# Designing a minibinder for glutathione peroxidase

The target is glutathione peroxidase from Planctomycetes bacterium Poly30.

Target sequence: MRYLTLAAPAALLILASCGSPASPGETEGASSPASSEATQPEARSTEASMTLPEIPSESVYALSMNTLGGEPVDLSKYAGKVTVFVNVASKCGYTPQYADLQKLSEELGGEDFALVGIPSNDFGGQEPGTAEEIQAFCSENYGVTFDMLEKVGTKEGDSAIFDALATMTGKRPGWNFCKYVVSKDGTSALFFESKAKPTGPELRGAIDKMASL

Starting binder: SEERRAELRAYAERLGALAEAGDRDATLDYFYEVMDLVDDVETDEEFAEFKEPIQRAVRRVLR

Folding the sequences together gives this model.
């Protein structure tokens, strides 16, 4: 069968015959032209994985943070994706937006899109909880499964991520649930105020625009 | 103002009624229809009492 031929091999496939200057050939009477084209399936997959662009030093994806759970994370994991960052809080009138944020993440999430929540207590003291309380709140009440990062401040100098986002957009969050739609290389972004519906046409248009760049 | 408070109460009650009926899409759509009133809840201490009913209604339809 086609699939298993690739998997079963077909040890002969693995015999490095391909890379060997021993010429191709073995008599592989594999004279099929597809054979020379097909010698790159791994390259396609590897290329998609290995050809991600070098991350510019000014990119938000050059930063490191902790996850909400306290594990270190390099934001380079988002490089190549359109990424939406949202400053969030548990005790806000806008907190029901978590439902649509989750819906957006389910509809678009994957290799090309990420949605990332960043808790902050800067606005009205509406995120006073511990990391564990915040995680339990959003997962138990709203079914959130998208990435959540550590709680940070949003003012100048409080966190590298909001400093970077402000540099790109000229905007810091003015309240909870502002959104930044960030380009695939992490060097440009579009800013949206708290009232912007996560699944609404303005945010979707920004996501589509960043995807086409 | 008493008129604005009455409006907020009516919206919270309608949101709660949609949630009790179990209509998730209608509840979320109505939440966004009244987003200017949610803004009032966030910016005016006089109306802070409506924050919890609004959150509770939405949480209810997500379970």
């Amino acid at each position: 069968m086609r699939y298993l031929t690739l998997a079963a091999p077909a040890a002969l496939l693995i015999l490095a015959s391909c890379g060997s200057p021993a010429s191709p050939g073995e008599t592989e009477g594999a004279s099929s032209p597809a054979s020379s084209e097909a010698t790159q399936p791994e390259a396609r997959s590897t290329e998609a994985s290995m050809t991600l662009p070098e991350i510019p030093s000014e990119s938000v994806y050059a930063l490191s943070m902790n996850t909400l759970g306290g594990e270190p994370v390099d934001l380079s994991k988002y490089a190549g994706k359109v990424t939406v960052f949202v400053n969030v809080a548990s005790k806000c009138g806008y907190t029901p937006q978590y439902a649509d944020l989750q819906k957006l993440s389910e509809e678009l999430g994957g290799e090309d899109f990420a949605l990332v929540g960043i808790p902050s207590n800067d606005f009205g003291g509406q995120e006073p909880g511990t990391a564990e309380e915040i995680q339990a709140f959003c997962s138990e009440n709203y079914g959130v499964t998208f990435d959540m990062l550590e709680k940070v401040g949003t003012k100048e100098g409080d966190s590298a991520i909001f400093d970077a986002l402000a540099t790109m957009t000229g905007k810091r969050p003015g309240w909870n649930f502002c959104k930044y739609v960030v380009s695939k290389d992490g060097t440009s972004a579009l800013f949206f105020e708290s009232k912007a519906k996560p699944t609404g046409p303005e945010l979707r248009g920004a996501i589509d625009k960043m995807a086409s760049l | 103002s008493e008129e604005r408070r009455a409006e907020l109460r009516a919206y919270a009650e309608r949101l709660g009624a949609l949630a009790e009926a179990g209509d998730r899409d209608a509840t979320l759509d109505y939440f966004y229809e009244v987003m200017d009133l949610v803004d009032d809840v966030e910016t005016d201490e006089e109306f802070a009492e409506f924050k919890e009913p609004i959150q509770r209604a939405v949480r209810r339809v997500l379970r």

The structures and binding effects here, however plausible, are computed rather than measured.

## Helix 2 near target Asp100

Binder Tyr32 hydrogen-bonds to target Asp100 and rests against Gln97, Lys197 and Pro198. Should I worry that Tyr32Phe might wreck binding?

Result: No, predicted binding is about level with the starting design, which remains the current lead. The ring keeps its neighbors but loses the hydrogen bond. The binder shifts, and new salt bridges elsewhere may compensate.

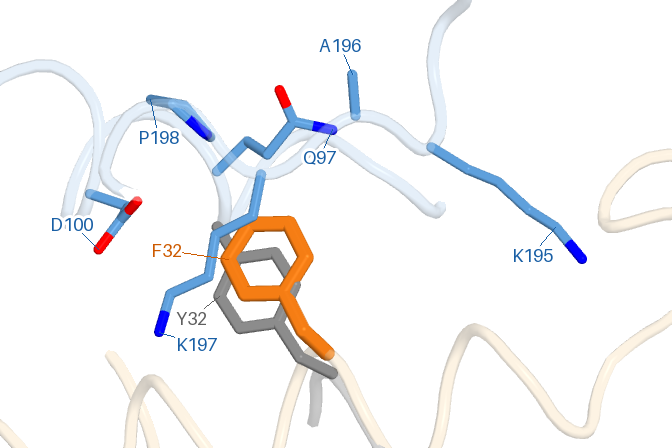
Tyr32Phe near target Asp100, Lys197 and Pro198, with the old side chain gray, the new one orange and target residues blue. Only one of the repeated predictions is pictured each time, with dashes for its possible hydrogen bonds; some don't hold up in repeat predictions, and the text doesn't count them.

## Helix 3 near target Cys92

Binder Gln55 hydrogen-bonds to the target's Cys92 backbone and touches Thr95 and Pro96. Would Gln55Ile raise or lower binding?

Result: Neither, by prediction. Isoleucine keeps only the contact with target Pro96, suggesting that a compact nonpolar group can manage without the hydrogen bond.

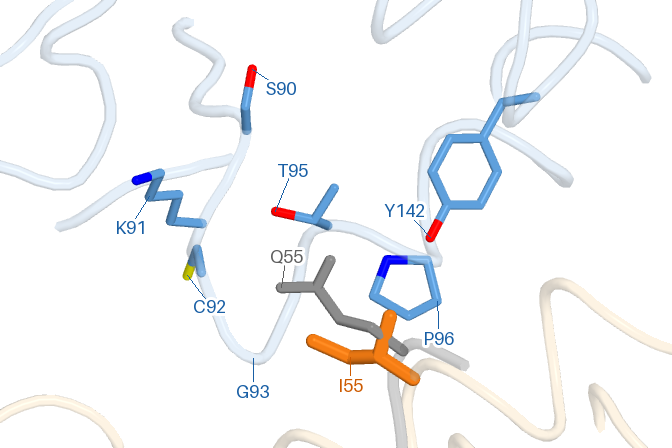
Gln55Ile beside target Cys92, Thr95 and Pro96.

If Gln55Met replaced that same glutamine, would the complex be more or less stable?

Result: Much less stable, as modelled, with no reliable pose. Since isoleucine also lacks the hydrogen bond, methionine's length or flexibility is the likelier problem.

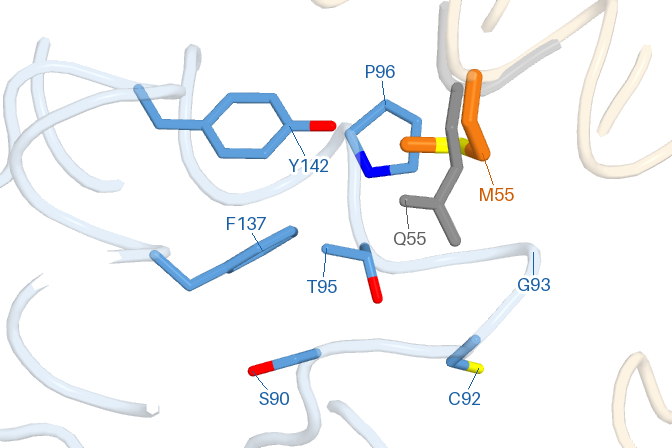
Gln55Met laid onto the earlier pose, near target Cys92 and Pro96.

Would ordering Gln55Arg, a charged replacement beside target Cys92, give me a better binder?

Result: No, a worse one is predicted, and its placement is uncertain. Arginine can donate hydrogen bonds, but may be too long for this spot.

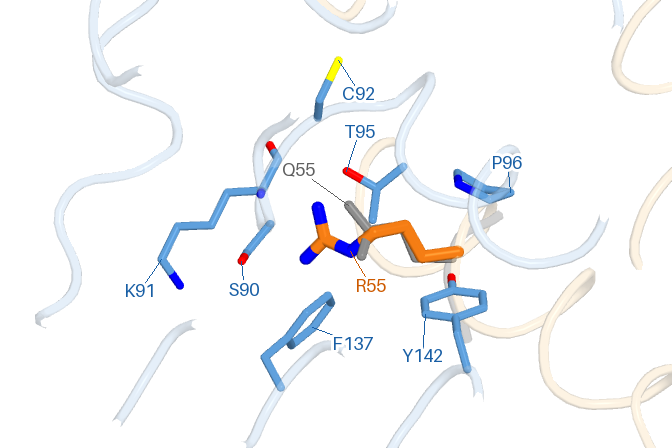
Gln55Arg near target Cys92, Thr95 and Tyr142.

## Around target Tyr94 and Pro96

Binder Phe31 leans on target Pro96, and binder Asp36 forms a salt bridge with target Lys195. Could Phe31Tyr + Asp36Tyr spoil binding?

Result: Yes, binding is predicted to worsen, and no trustworthy pose emerges. One mutation adds a hydroxyl at a nonpolar contact and the other removes a charge; either could be responsible.

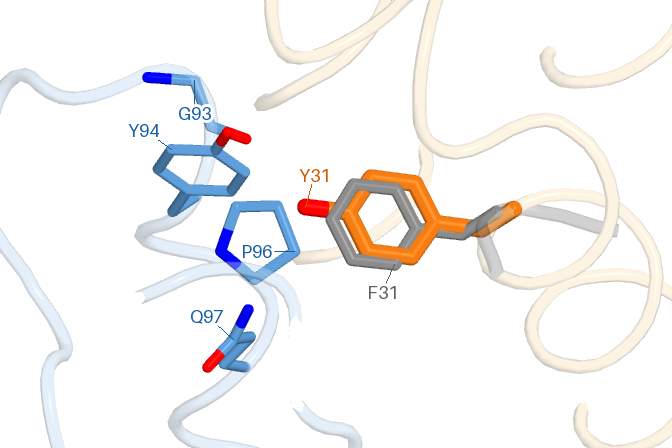
Phe31Tyr laid onto the earlier pose, near target Tyr94 and Pro96.

Binder Val38 touches target Gly93 and Tyr94, while binder Gln55 bonds to target Cys92. Which way would Val38Phe + Gln55Pro move binding?

Result: Down, the prediction says, with the docking unresolved. Proline could disrupt helix 3, or phenylalanine could crowd the interface, but this round cannot separate them.

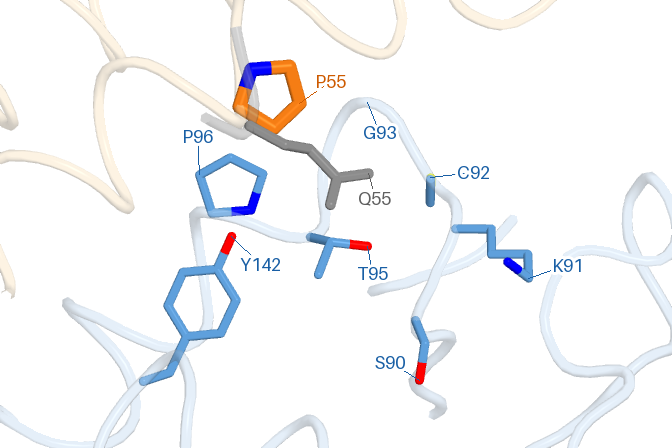
Gln55Pro laid onto the earlier pose, near target Cys92 and Pro96.

Binder Met35 lies against target Tyr94 and Lys195, and binder Ile54 grazes target Pro96. How stable would the complex be with Met35Glu + Ile54Lys?

Result: Less stable, by computation, and without a dependable pose. Both mutations put charges in place of nonpolar groups, which may make burial costly.

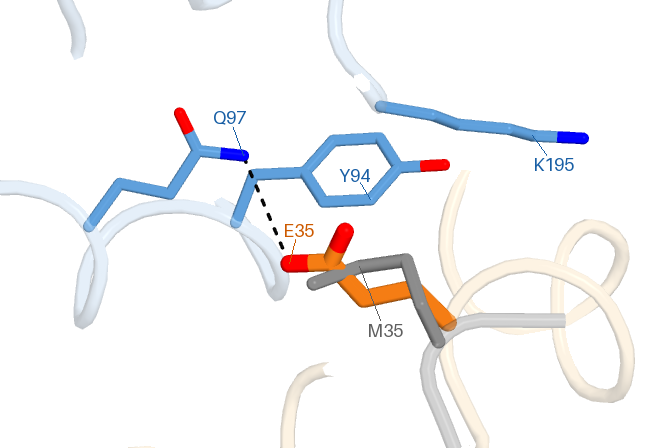
Met35Glu near target Tyr94, Gln97 and Lys195.

Is Met35Arg + Gln55Tyr, replacing the binder's contacts with target Tyr94 and Cys92 respectively, worth ordering?

Result: No, it is expected to bind far worse, and its position is unsettled. Larger side chains may fit poorly at either site.

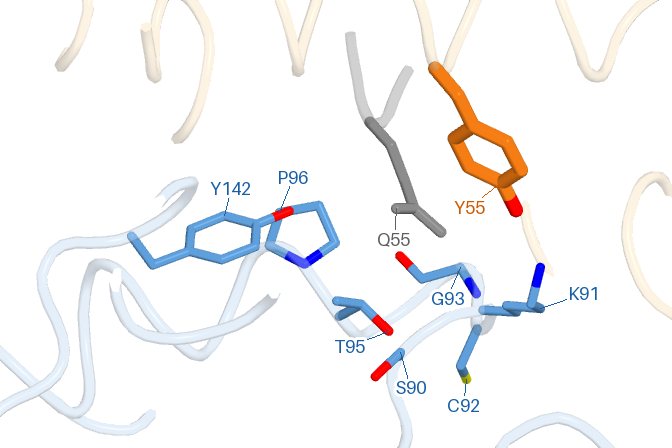
Gln55Tyr near target Cys92, Pro96 and Tyr142.

## The connecting loop and its flanking helices

Asp40, in the binder's loop between helices 2 and 3, has no lasting target contact. Is Asp40Pro a threat to binding?

Result: No, predicted binding improves greatly, and this becomes the current lead. Proline settles against target Tyr94 and probably stiffens the loop. Binder Arg24 gains bonds to target Asp100 and the Ala99 backbone, though it also nears the like-charged Lys103. The binder's salt bridges to target Lys195 and Lys197 disappear.

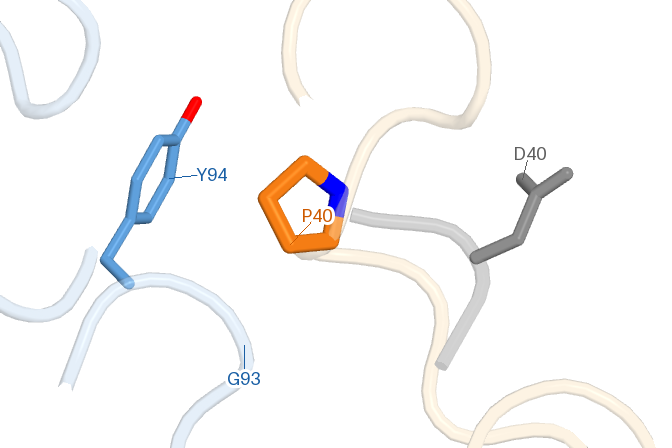
Asp40Pro near target Gly93 and Tyr94, with the old binder laid onto the new pose.

Binder Arg59 hydrogen-bonds to target Asn141 and lies along Tyr142. Relative to the current lead, would Arg59Tyr strengthen or weaken binding?

Result: Weaken it sharply, according to the prediction, leaving no credible pose. A rigid ring probably cannot reproduce arginine's flexible reach and polar tip.

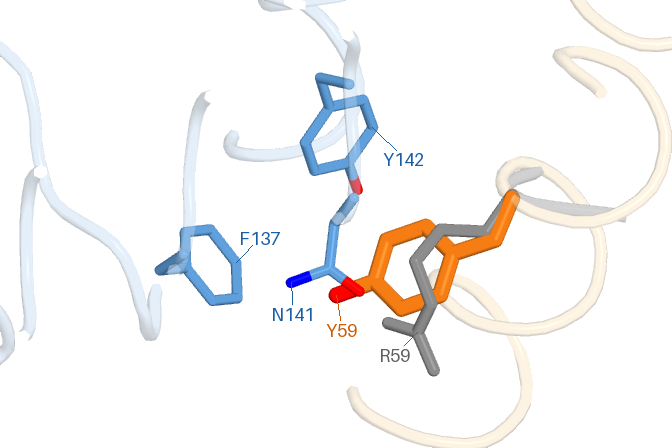
Arg59Tyr near target Phe137, Asn141 and Tyr142.

Binder Met35 now touches target Gly93 and Tyr94. Would Met35Phe make the complex more or less stable?

Result: Far less stable, as computed. Phenylalanine meets target Tyr94, Gln97 and Lys195, but binder Arg24 loses its bonds to target Ala99 and Asp100. The ring may seat the helix differently from pliable methionine.

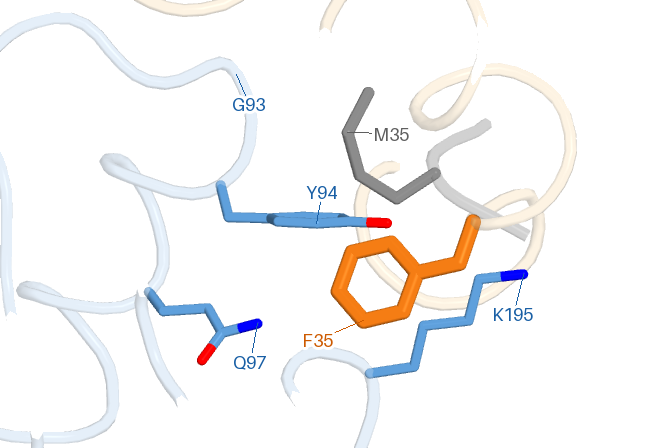
Met35Phe among target Gly93, Tyr94, Gln97 and Lys195.

Binder Asp25 only brushes target Lys103. Would ordering Asp25Ala get me a better binder?

Result: No, a worse one is expected. Alanine makes no persistent contact, and binder Arg24 again loses its target bonds. The aspartate may help Arg24 sit near target Lys103 by offsetting their positive charges.

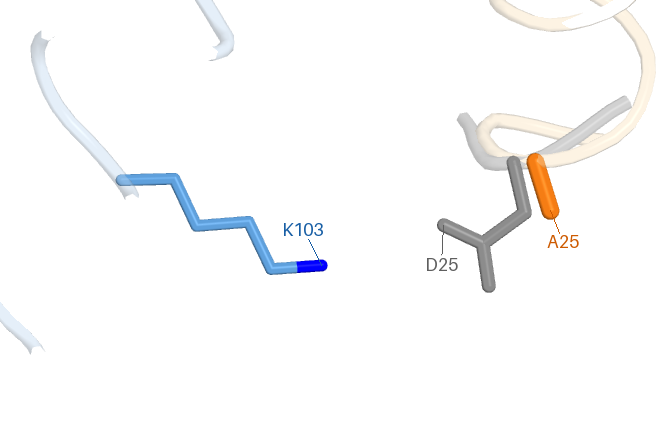
Asp25Ala near target Lys103.

In the current lead, binder Val38 has no consistent target contact, and binder Val41 touches target Trp175. Should Val38Met + Val41Pro worry me?

Result: No, a large gain is predicted, and both mutations join the current lead. Met38 reaches target Gly93 and Tyr94, and its backbone hydrogen-bonds to Lys195. Binder Pro41 keeps the contact with target Trp175, which binder Pro40 now shares. Longer reach and a firmer start to helix 3 may both help, though neither mutation is tested alone.

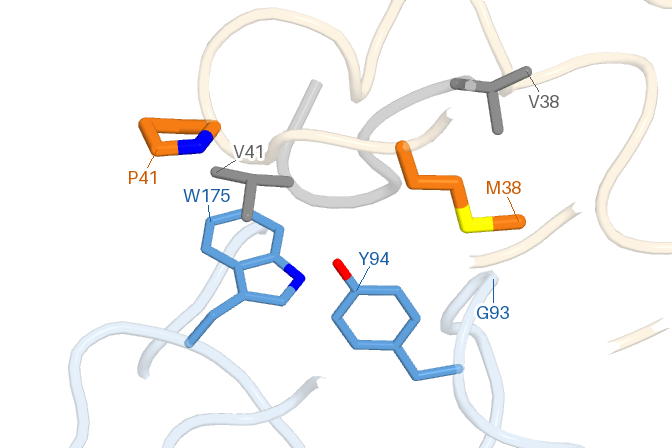
Val38Met + Val41Pro beside target Gly93, Tyr94 and Trp175.

Binder Pro40 sits against target Tyr94 and Trp175. Would Pro40Val raise or lower binding?

Result: Lower it greatly, by prediction. Valine touches both rings too, but binder Met38 loses its backbone bond to target Lys195. With aspartate also inferior here, proline's hold on the loop's shape seems to matter beyond nonpolar contact.

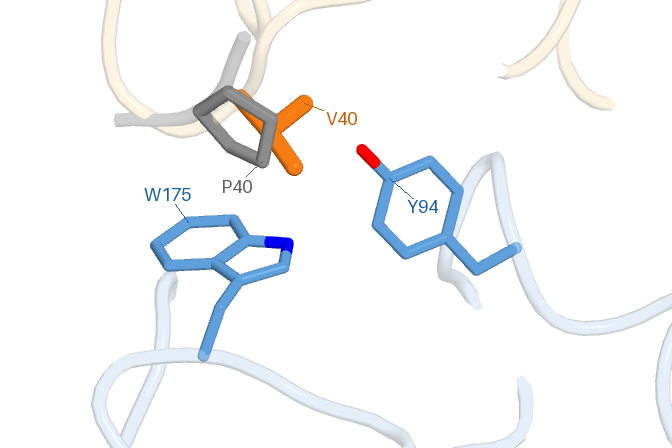
Pro40Val beside target Tyr94 and Trp175.

## Near target Ala99, Gly93 and Trp175

Binder Leu28 rests on target Ala99. What would Leu28Ser do to the stability of the complex?

Result: Modelled stability falls steeply. Serine hydrogen-bonds to target Asp100 and Lys197, but the binder shifts and its Met35 leaves target Gln97 and Lys195. The new polar bonds apparently cannot replace leucine's nonpolar bulk.

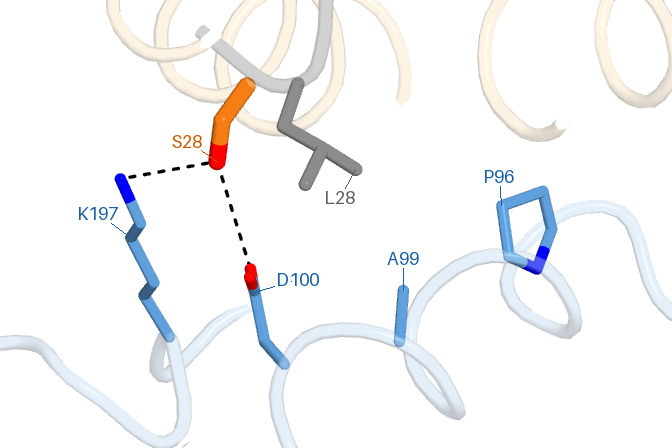
Leu28Ser near target Ala99, Asp100 and Lys197.

Binder Lys51 lies against target Gly93. Would Lys51Asn be a better binder to order?

Result: No, a far worse one is predicted. Asparagine gains hydrogen bonds to the target's Lys91 and Gly93 backbone, while binder Leu28 loses target Ala99. These contacts do not readily explain so large a drop.

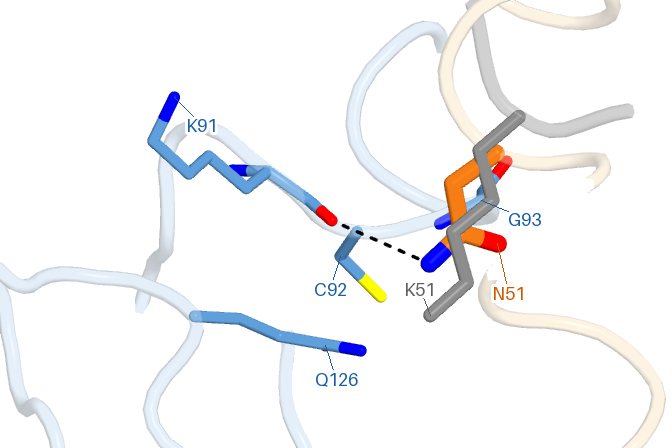
Lys51Asn beside target Lys91, Cys92 and Gly93.

Binder Leu28 touches target Ala99, while binder Asp44 hydrogen-bonds to target Gln126 and contacts Trp175. Might Leu28Glu + Asp44Gly damage binding?

Result: Yes, predicted binding worsens. The pose shifts, with Glu28 touching target Lys197 but close to the negative Asp100, and Gly44 making no stable contact. Charge repulsion and the lost hydrogen bond could each contribute.

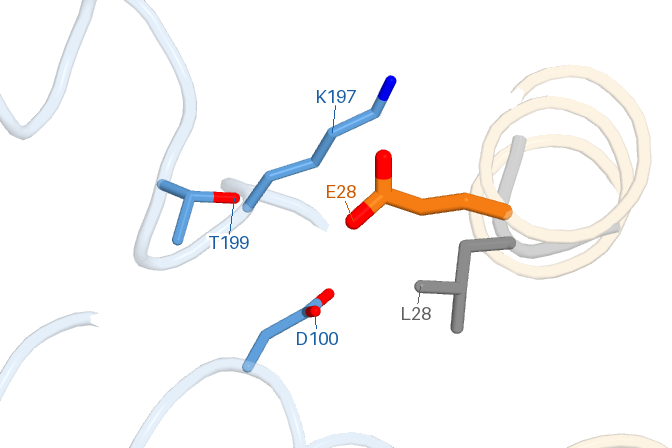
Leu28Glu near target Asp100 and Lys197, with the old binder laid onto the new pose.

## What this target wants

The best design carries Val38Met + Asp40Pro + Val41Pro. It is predicted to bind far better than the start, with a confidently modelled interface.

Final binder: SEERRAELRAYAERLGALAEAGDRDATLDYFYEVMDLMDPPETDEEFAEFKEPIQRAVRRVLR

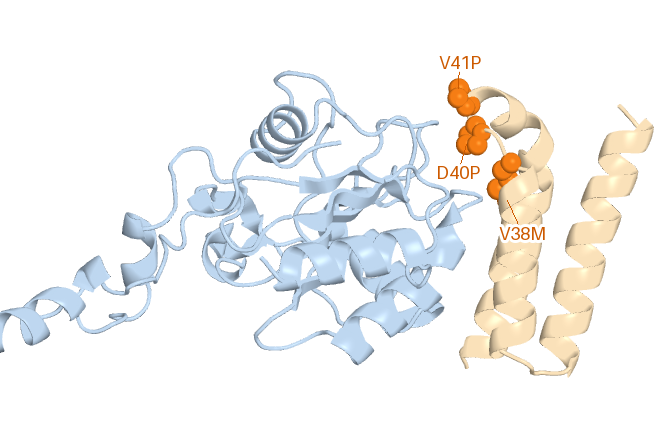
The final complex, with the target pale blue, the binder pale orange and side chains that differ from the start as orange spheres.

The predictions favor a firm, nonpolar binder loop against target Tyr94 and Trp175. Pro40 has the clearest support, while Met38 and Pro41 are supported as a pair.

On binder helix 2, they favor nonpolar Leu28 against target Ala99, flexible Met35 against Tyr94, and an aromatic ring at position 32, whose hydroxyl appears optional in the starting design. Binder Phe31 covers target Pro96, and acidic Asp25 seems to support Arg24's salt bridge to target Asp100.

On binder helix 3, they favor keeping Lys51 by target Gly93, glutamine at 55 by Cys92 (isoleucine is comparable in the starting design), and Arg59 by Asn141 and Tyr142. Binder Asp44 meets target Gln126, and binder Val58 and Leu62 add nonpolar contacts, though none of these is varied alone.

The predictions discourage long side chains at binder position 55, aromatic rings at 35 or 59, polar replacements for Leu28, and giving up Pro40. Extra hydrogen bonds alone are a poor guide, since Leu28Ser and Lys51Asn both gain them and are predicted to bind far worse.